User: The target is a bacterial DUF1987 domain-containing protein.

Target sequence: MKNLEQEGSFKLPSLSLNANSGVLELAGKSIPERTSEFYDPVLAWIDEYSQSPQEETIFNVKLEYCNSSSTRYLMDILERLERIFKEGKKVTVNWYYEEDDEDMLDLGQSYSVPLTIPINMILVPVD

Starting minibinder: NEEIERLIRKVKYNRKKGSQKIMKELLEEVEKLVEKFKSKFSEEQRKEAEEILEEAKEDVKEKESIFAYHHMAQILRKLRDFTQ

Predicted starting complex, target first:
Amino acid sequence: MKNLEQEGSFKLPSLSLNANSGVLELAGKSIPERTSEFYDPVLAWIDEYSQSPQEETIFNVKLEYCNSSSTRYLMDILERLERIFKEGKKVTVNWYYEEDDEDMLDLGQSYSVPLTIPINMILVPVD
Amino acid sequence: NEEIERLIRKVKYNRKKGSQKIMKELLEEVEKLVEKFKSKFSEEQRKEAEEILEEAKEDVKEKESIFAYHHMAQILRKLRDFTQ
């Protein structure tokens, strides 16, 4: 299957979904005006990937900000990864948060409550 | 402020337990603190607090517990910062 790569903008995160490596990444700010237009292709890609996933899937979340509609799509992504994990493949989430960003830290911790996949909280020092 | 810090801890403690009744009770406590301190805030600070509070209310109404607790903690952190 093809990889999905997309550069970010002020309102959209960069997107890197690599089926050969099993490394998935979102980075930047997620403030889309039409959230479904950005995230629906991501969910469709993951649905296809999950039919024959790598032995290890790594999801790197490097978001500086995430609006309310985006947080719901992130849950949809994580639930799909949870299913891959429960089918016996290794899944790891790396949740990056800046040192002084209590809101982003708390969001990552909130996702770990209903899920069993490991979500690693990775502190990014600020200057 | 000790009231705000206590409620932050209470929200964090109860997030893993997920009771709808507790979630609604915590939201009421958050609303009372916002009302109690809002006269001490700038207009911009009040708008920030009210926007997050409305998101928390919608989350509770829709039974979206993980987002409800997240937004309640977020507004409490704003109150803590505004009152320091």
């Amino acid at each position: 299957m093809k990889n999905l790569e997309q550069e970010g903008s002020f309102k959209l995160p960069s997107l890197s979904l690599n089926a050969n490596s099993g490394v998935l990444e979102l980075a930047g700010k997620s403030i889309p005006e039409r959230t479904s237009e950005f995230y629906d292709p991501v969910l469709a890609w993951i649905d296809e990937y999950s039919q024959s996933p790598q032995e290890e899937t790594i999801f790197n979340v490097k978001l500086e900000y995430c609006n309310s509609s985006s947080t719901r799509y992130l849950m949809d992504i994580l639930e799909r990864l949870e299913r891959i994990f429960k089918e016996g493949k290794k899944v790891t989430v790396n949740w990056y948060y800046e040192e002084d960003d209590e809101d982003m830290l708390d969001l990552g911790q909130s996702y770990s409550v209903p899920l069993t996949i490991p979500i690693n909280m990775i502190l990014v020092p600020v200057d | 402020n000790e009231e705000i810090e206590r409620l932050i801890r209470k929200v964090k403690y109860n997030r893993k337990k997920g009771s709808q009744k507790i979630m609604k009770e915590l939201l009421e406590e958050v609303e009372k603190l916002v009302e109690k301190f809002k006269s001490k805030f700038s207009e911009e600070q009040r708008k920030e607090a009210e926007e997050i509070l409305e998101e928390a209310k919608e989350d509770v109404k829709e039974k979206e517990s993980i987002f409800a607790y997240h937004h309640m903690a977020q507004i409490l952190r704003k109150l803590r910062d505004f009152t320091q």

All structures and binding outcomes here are computed, not measured.

In the first round, what do the binder edits E64L and A73I do?

Expert: They are predicted to be strongly deleterious. Loop residue E64 forms a salt bridge with the target's R72, while A73 on helix 4 grazes the target's D106. Leucine cannot make that bridge, and isoleucine may crowd the aspartate, but the variant has no reliable pose to confirm either explanation.

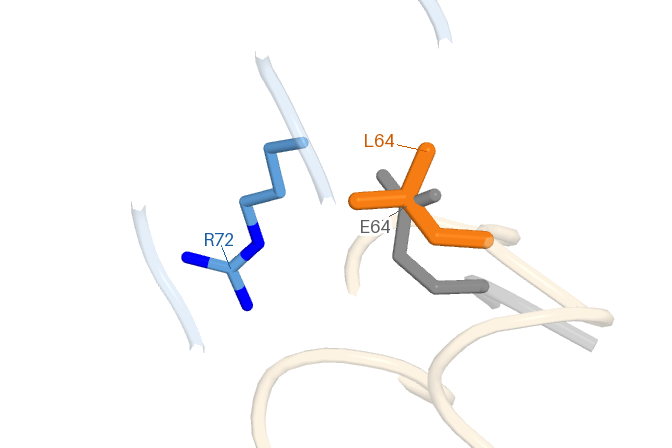
E64L near the target's R72, with the old side chain gray, the new one orange and target residues blue. Each close-up shows one of several predicted models, with close polar atoms joined by dashes; only those that persist from model to model count as bonds in the text.

User: Back on the starting design, what about E64Q and R77G?

Expert: The binder is far less likely to bind, by the model. R77 on helix 4 lies against the target's E102 and D106 and pairs with its D103. Glycine loses that side chain and can weaken a helix, while Q64 lacks the charge for R72. No dependable placement emerges.

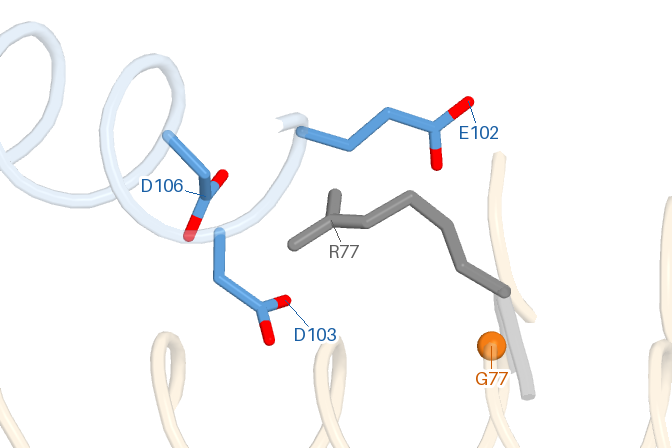
R77G with the target's E102, D103 and D106.

User: And D59L with E64P?

Expert: This pair is predicted to be deleterious. D59 on helix 3 and E64 both lose their salt bridges to the target's R72: leucine only brushes it, and proline makes no lasting contact. The binder's F67 also leaves R72, and new contacts elsewhere apparently fail to compensate.

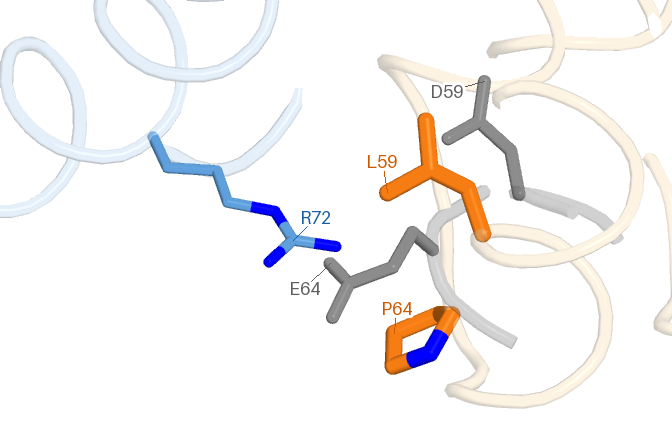
D59L and E64P beside the target's R72.

User: How do R15Y and A73L fare?

Expert: The model makes binding much less likely. From helix 1, R15 forms a salt bridge with the target's D106, hydrogen-bonds to S110 and rests on V113. Tyrosine lacks its charge, and L73 adds greasy bulk near D106. Either could matter, as the binder's position becomes uncertain.

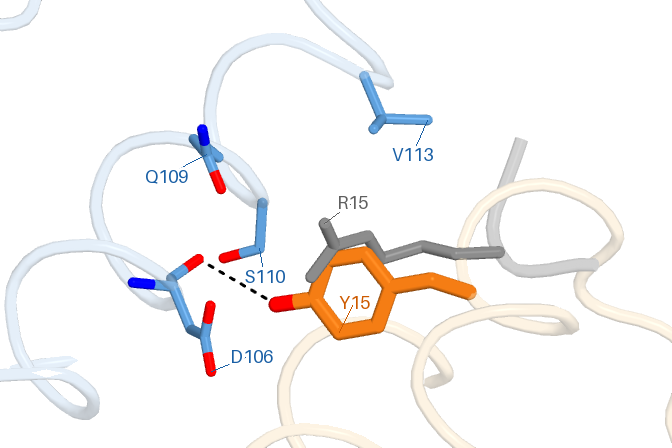
R15Y with the target's D106, S110 and V113.

User: What happens with D59L and I66F?

Expert: The predicted effect is heavily deleterious. L59 cannot pair with the target's R72, and I66 on helix 4 sits against the target's P114, where a ring may be too large. With no trustworthy pose, that remains an inference.

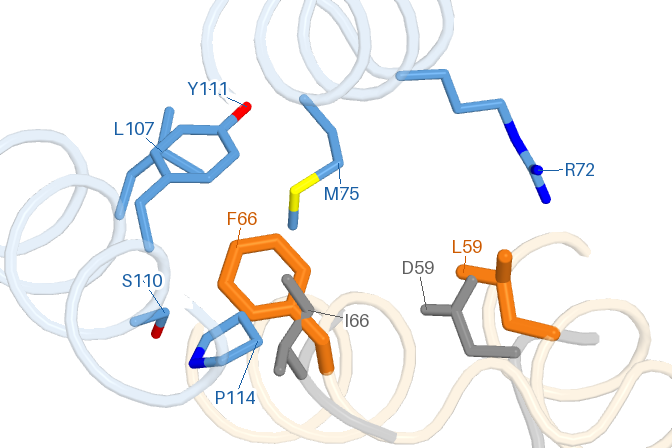
I66F and D59L with the target's R72, Y111 and P114.

User: Next come R15A and R80Y.

Expert: Binding becomes far less likely, by the model, which cannot place the binder securely. Alanine is too short for R15's contacts, and R80 on helix 4 normally pairs with the target's E102. Removing both positive charges probably suits this acidic surface poorly.

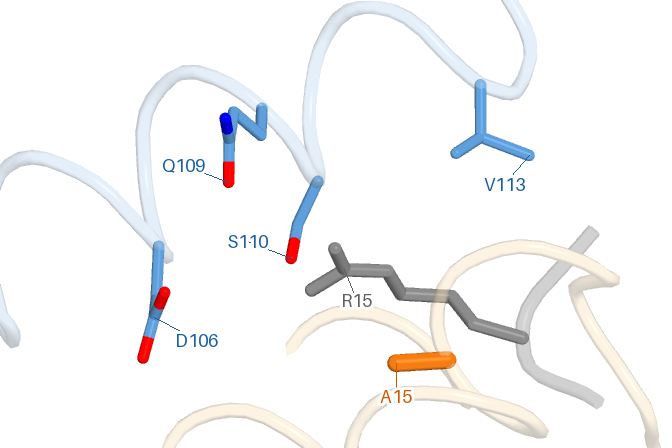
R15A with the target's D106, S110 and V113.

User: What about E55N and F67Q?

Expert: Together they are predicted to be strongly deleterious. On helix 3, N55 sits more closely against the target's S68 than E55 does. On helix 4, however, F67 nestles against the target's T71, R72 and Y111, and glutamine keeps only R72. Losing the ring's broad nonpolar surface is a plausible cost.

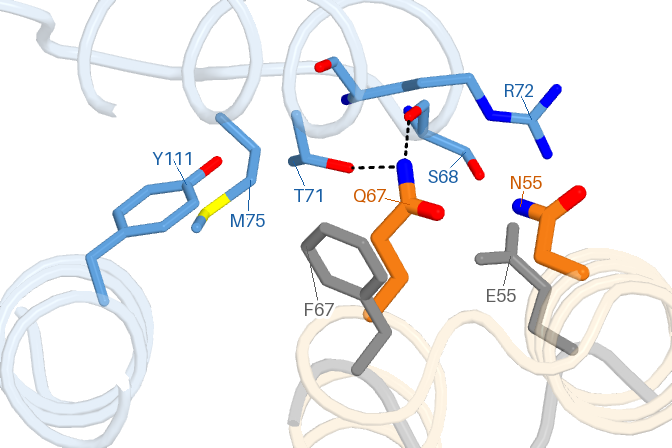
F67Q and E55N with the target's S68, T71, R72 and Y111.

User: And F67Y with A73T?

Expert: By the model, this variant is much less likely to bind. Its pose is unresolved, so contacts cannot say why. Tyrosine's hydroxyl may fit badly where F67 meets the target, or threonine, which favors helices less than alanine, may unsettle helix 4.

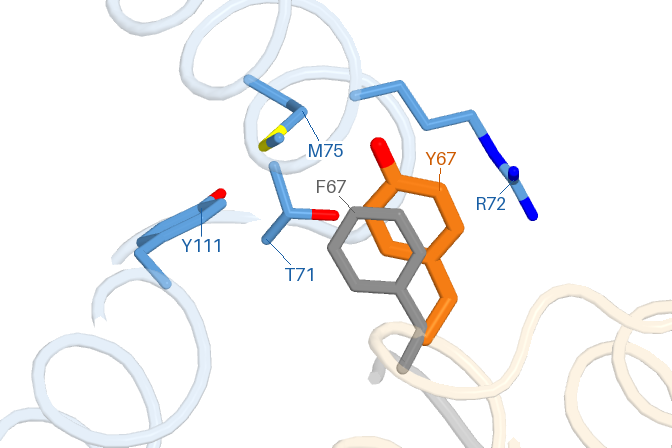
F67Y with the target's T71, R72 and Y111.

User: What do E55Q and F67V give?

Expert: A deleterious result is predicted. Q55 loses the faint contact with the target's S68, and V67 reaches only T71, suggesting that valine is too small to replace the ring. The binder's E62 now pairs with the target's R72 and I66 meets Y111, evidently without making up the difference.

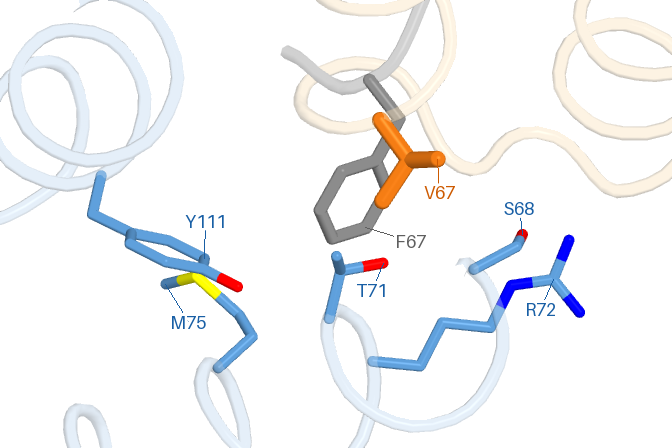
F67V with the target's T71, R72 and Y111.

User: How about E55L and R77N?

Expert: The modelled chance of binding falls sharply, and no clear pose remains. Leucine puts a nonpolar group near the target's S68, while short, neutral asparagine cannot reproduce R77's salt bridge to the target's D103.

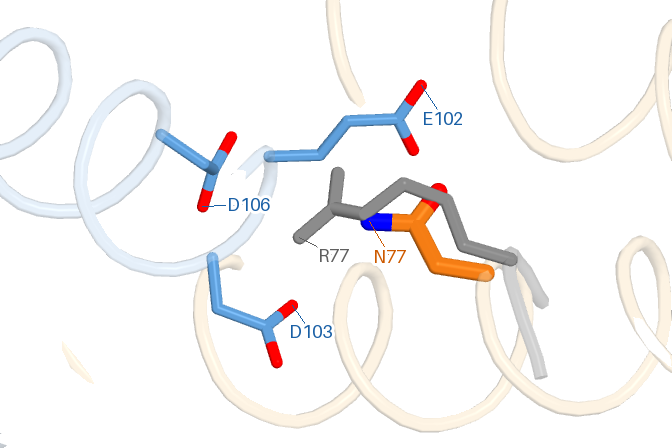
R77N with the target's E102, D103 and D106.

User: What is the effect of K16Q and H71Y?

Expert: They are predicted to be beneficial, and this becomes the best design so far. K16 on helix 1 and H71 on helix 4 only skim the target. Q16 now rests on the target's V113, while Y71 lies against S68 and hydrogen-bonds to T71, plausibly thanks to tyrosine's longer reach. The binder's E55 also gains a salt bridge to R72. Either edit could be responsible.

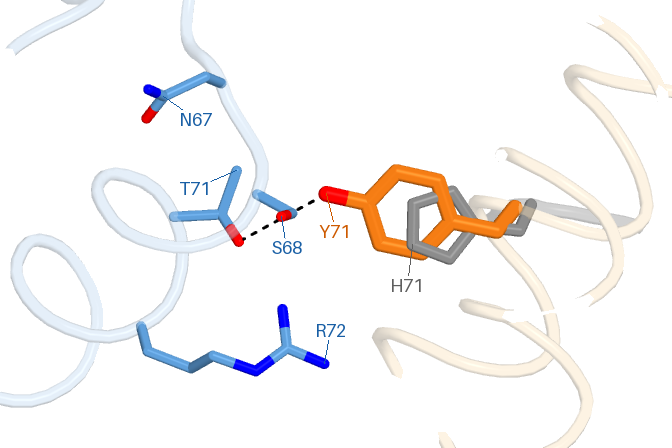
H71Y with the target's S68, T71 and R72.

User: Building on that design, what about F67S and R77L?

Expert: The pair is far less likely to bind, by the model, and the binder sits differently. F67's snug fit against the target's T71, R72, M75 and Y111 gives way to glancing contacts from serine. L77 lies against D106, Q109 and S110, with the D103 salt bridge gone. Both residues may help hold the original orientation.

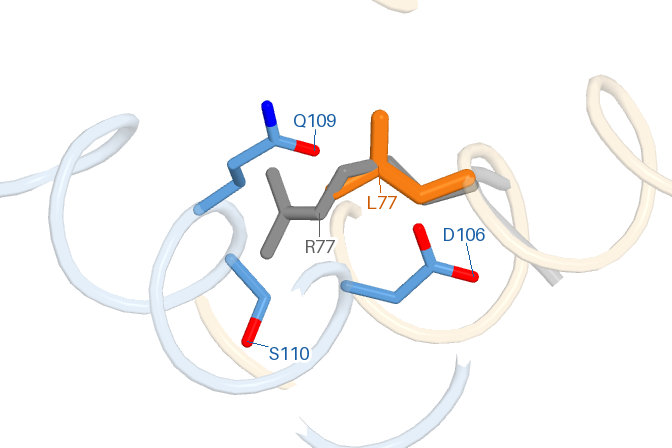
R77L with the target's D106, Q109 and S110, the old binder laid onto the new pose.

User: And D59A with R77A?

Expert: These are predicted to be severely deleterious. Alanines can keep neither D59's salt bridge to the target's R72 nor R77's to D103, which may explain why the binder finds no convincing position.

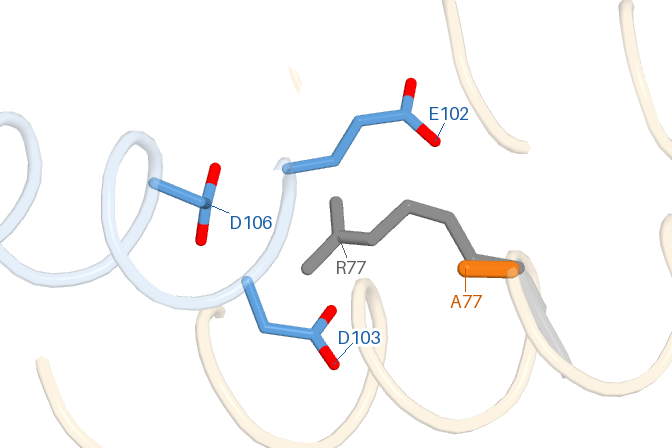
R77A with the target's E102, D103 and D106, the variant laid onto the earlier design's pose.

User: What about R15Y and R77K?

Expert: The model rates binding as much less likely and leaves the pose uncertain. Lysine keeps the charge facing the target's D103, though not arginine's flat, hydrogen-bonding head. Since Y15 also gives up the charge facing D106, lysine's own effect is unknown.

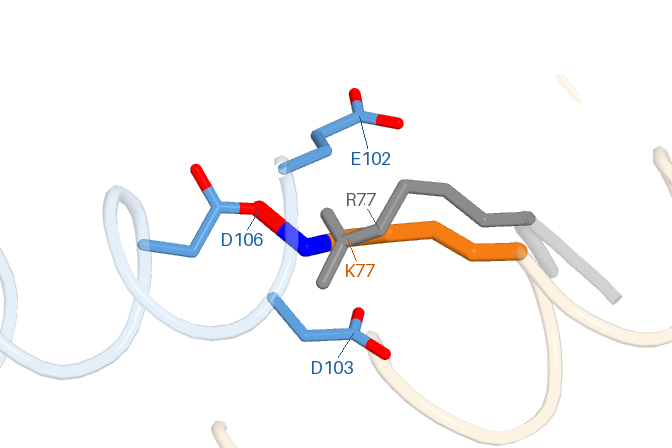
R77K with the target's E102, D103 and D106.

User: How do E62K and Q74V do?

Expert: This variant is more likely to bind, by the model, and becomes the best design so far. Neither E62 nor K62 on helix 3 holds a target contact, and V74 on helix 4 leans on the target's D103 as Q74 does. Elsewhere, the binder's R15 settles against S110, R77 against D106, and E64 pairs with R72, while Q16 leaves V113. The edited residues' own contacts do not explain the gain.

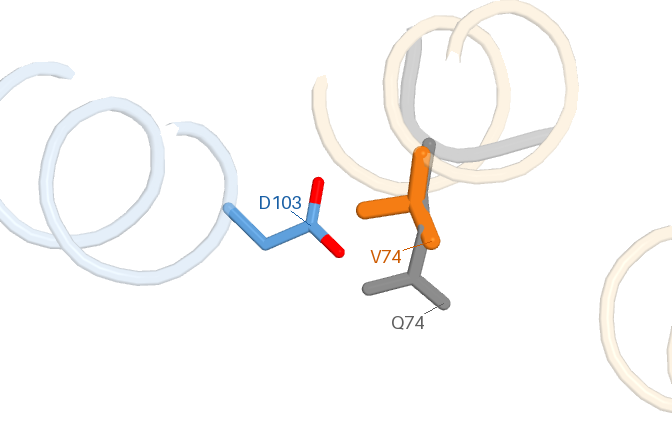
Q74V beside the target's D103.

User: With those kept, what about I66V and H70F?

Expert: The edits are predicted to be beneficial and are carried forward. V66 keeps I66's contacts with the target's S110 and P114, trading V113 for M75. On the same helix, F70 gives up H70's hydrogen bond to the target's D106 but covers D103 as well as D106 and L107. The binder's Y71 regains its hydrogen bond to T71, while E64's salt bridge disappears. Better nonpolar fit may outweigh the losses, though neither edit is tested alone.

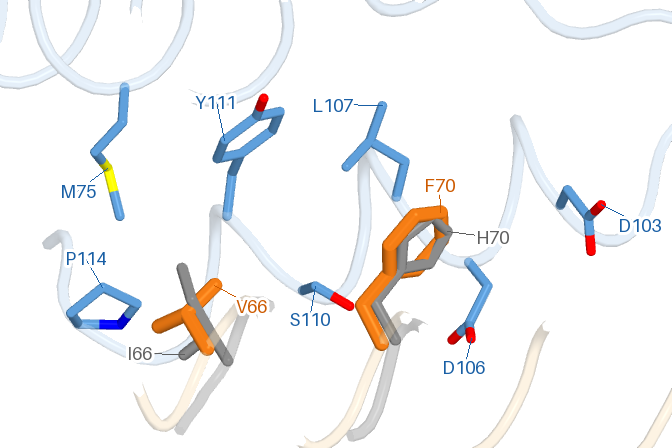
H70F and I66V with the target's M75, D103, D106, L107, S110 and P114.

User: Which design is best overall?

Expert: The one combining K16Q, E62K, I66V, H70F, H71Y and Q74V. By the model, it is far more likely to bind than the starting design, and its interface is confidently predicted.

Final sequence: NEEIERLIRKVKYNRQKGSQKIMKELLEEVEKLVEKFKSKFSEEQRKEAEEILEEAKEDVKKKESVFAYFYMAVILRKLRDFTQ

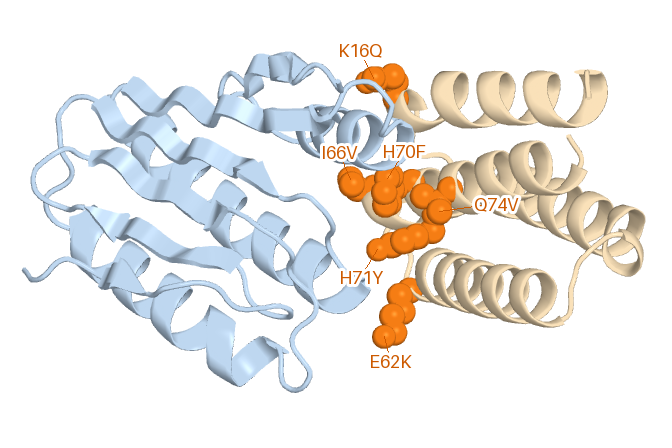
The final complex, with the target pale blue, the binder pale orange and side chains that differ from the start as orange spheres.

User: What does this target want from a binder?

Expert: The predictions favor a largely nonpolar face on helix 4, bordered by complementary charges. The binder's F67 fits against the target's T71, R72, M75 and Y111, and F70 covers D103, D106 and L107. Compact valines at 66 and 74 flank these rings, while Y71 offers a hydrogen bond to the target's T71.

Around that face, the binder's arginines meet the target's acids: R15 pairs with D106, R77 with D103 and D106, and R80 with E102. Acidic side chains at binder positions 55 and 59 pair with the target's R72.

The predictions discourage removing those charges, replacing F67 or enlarging A73. Replacing E64 also appears only in poorer variants, although the final interface lacks its salt bridge. Because every edit comes with a partner, these preferences are inferences from pairs.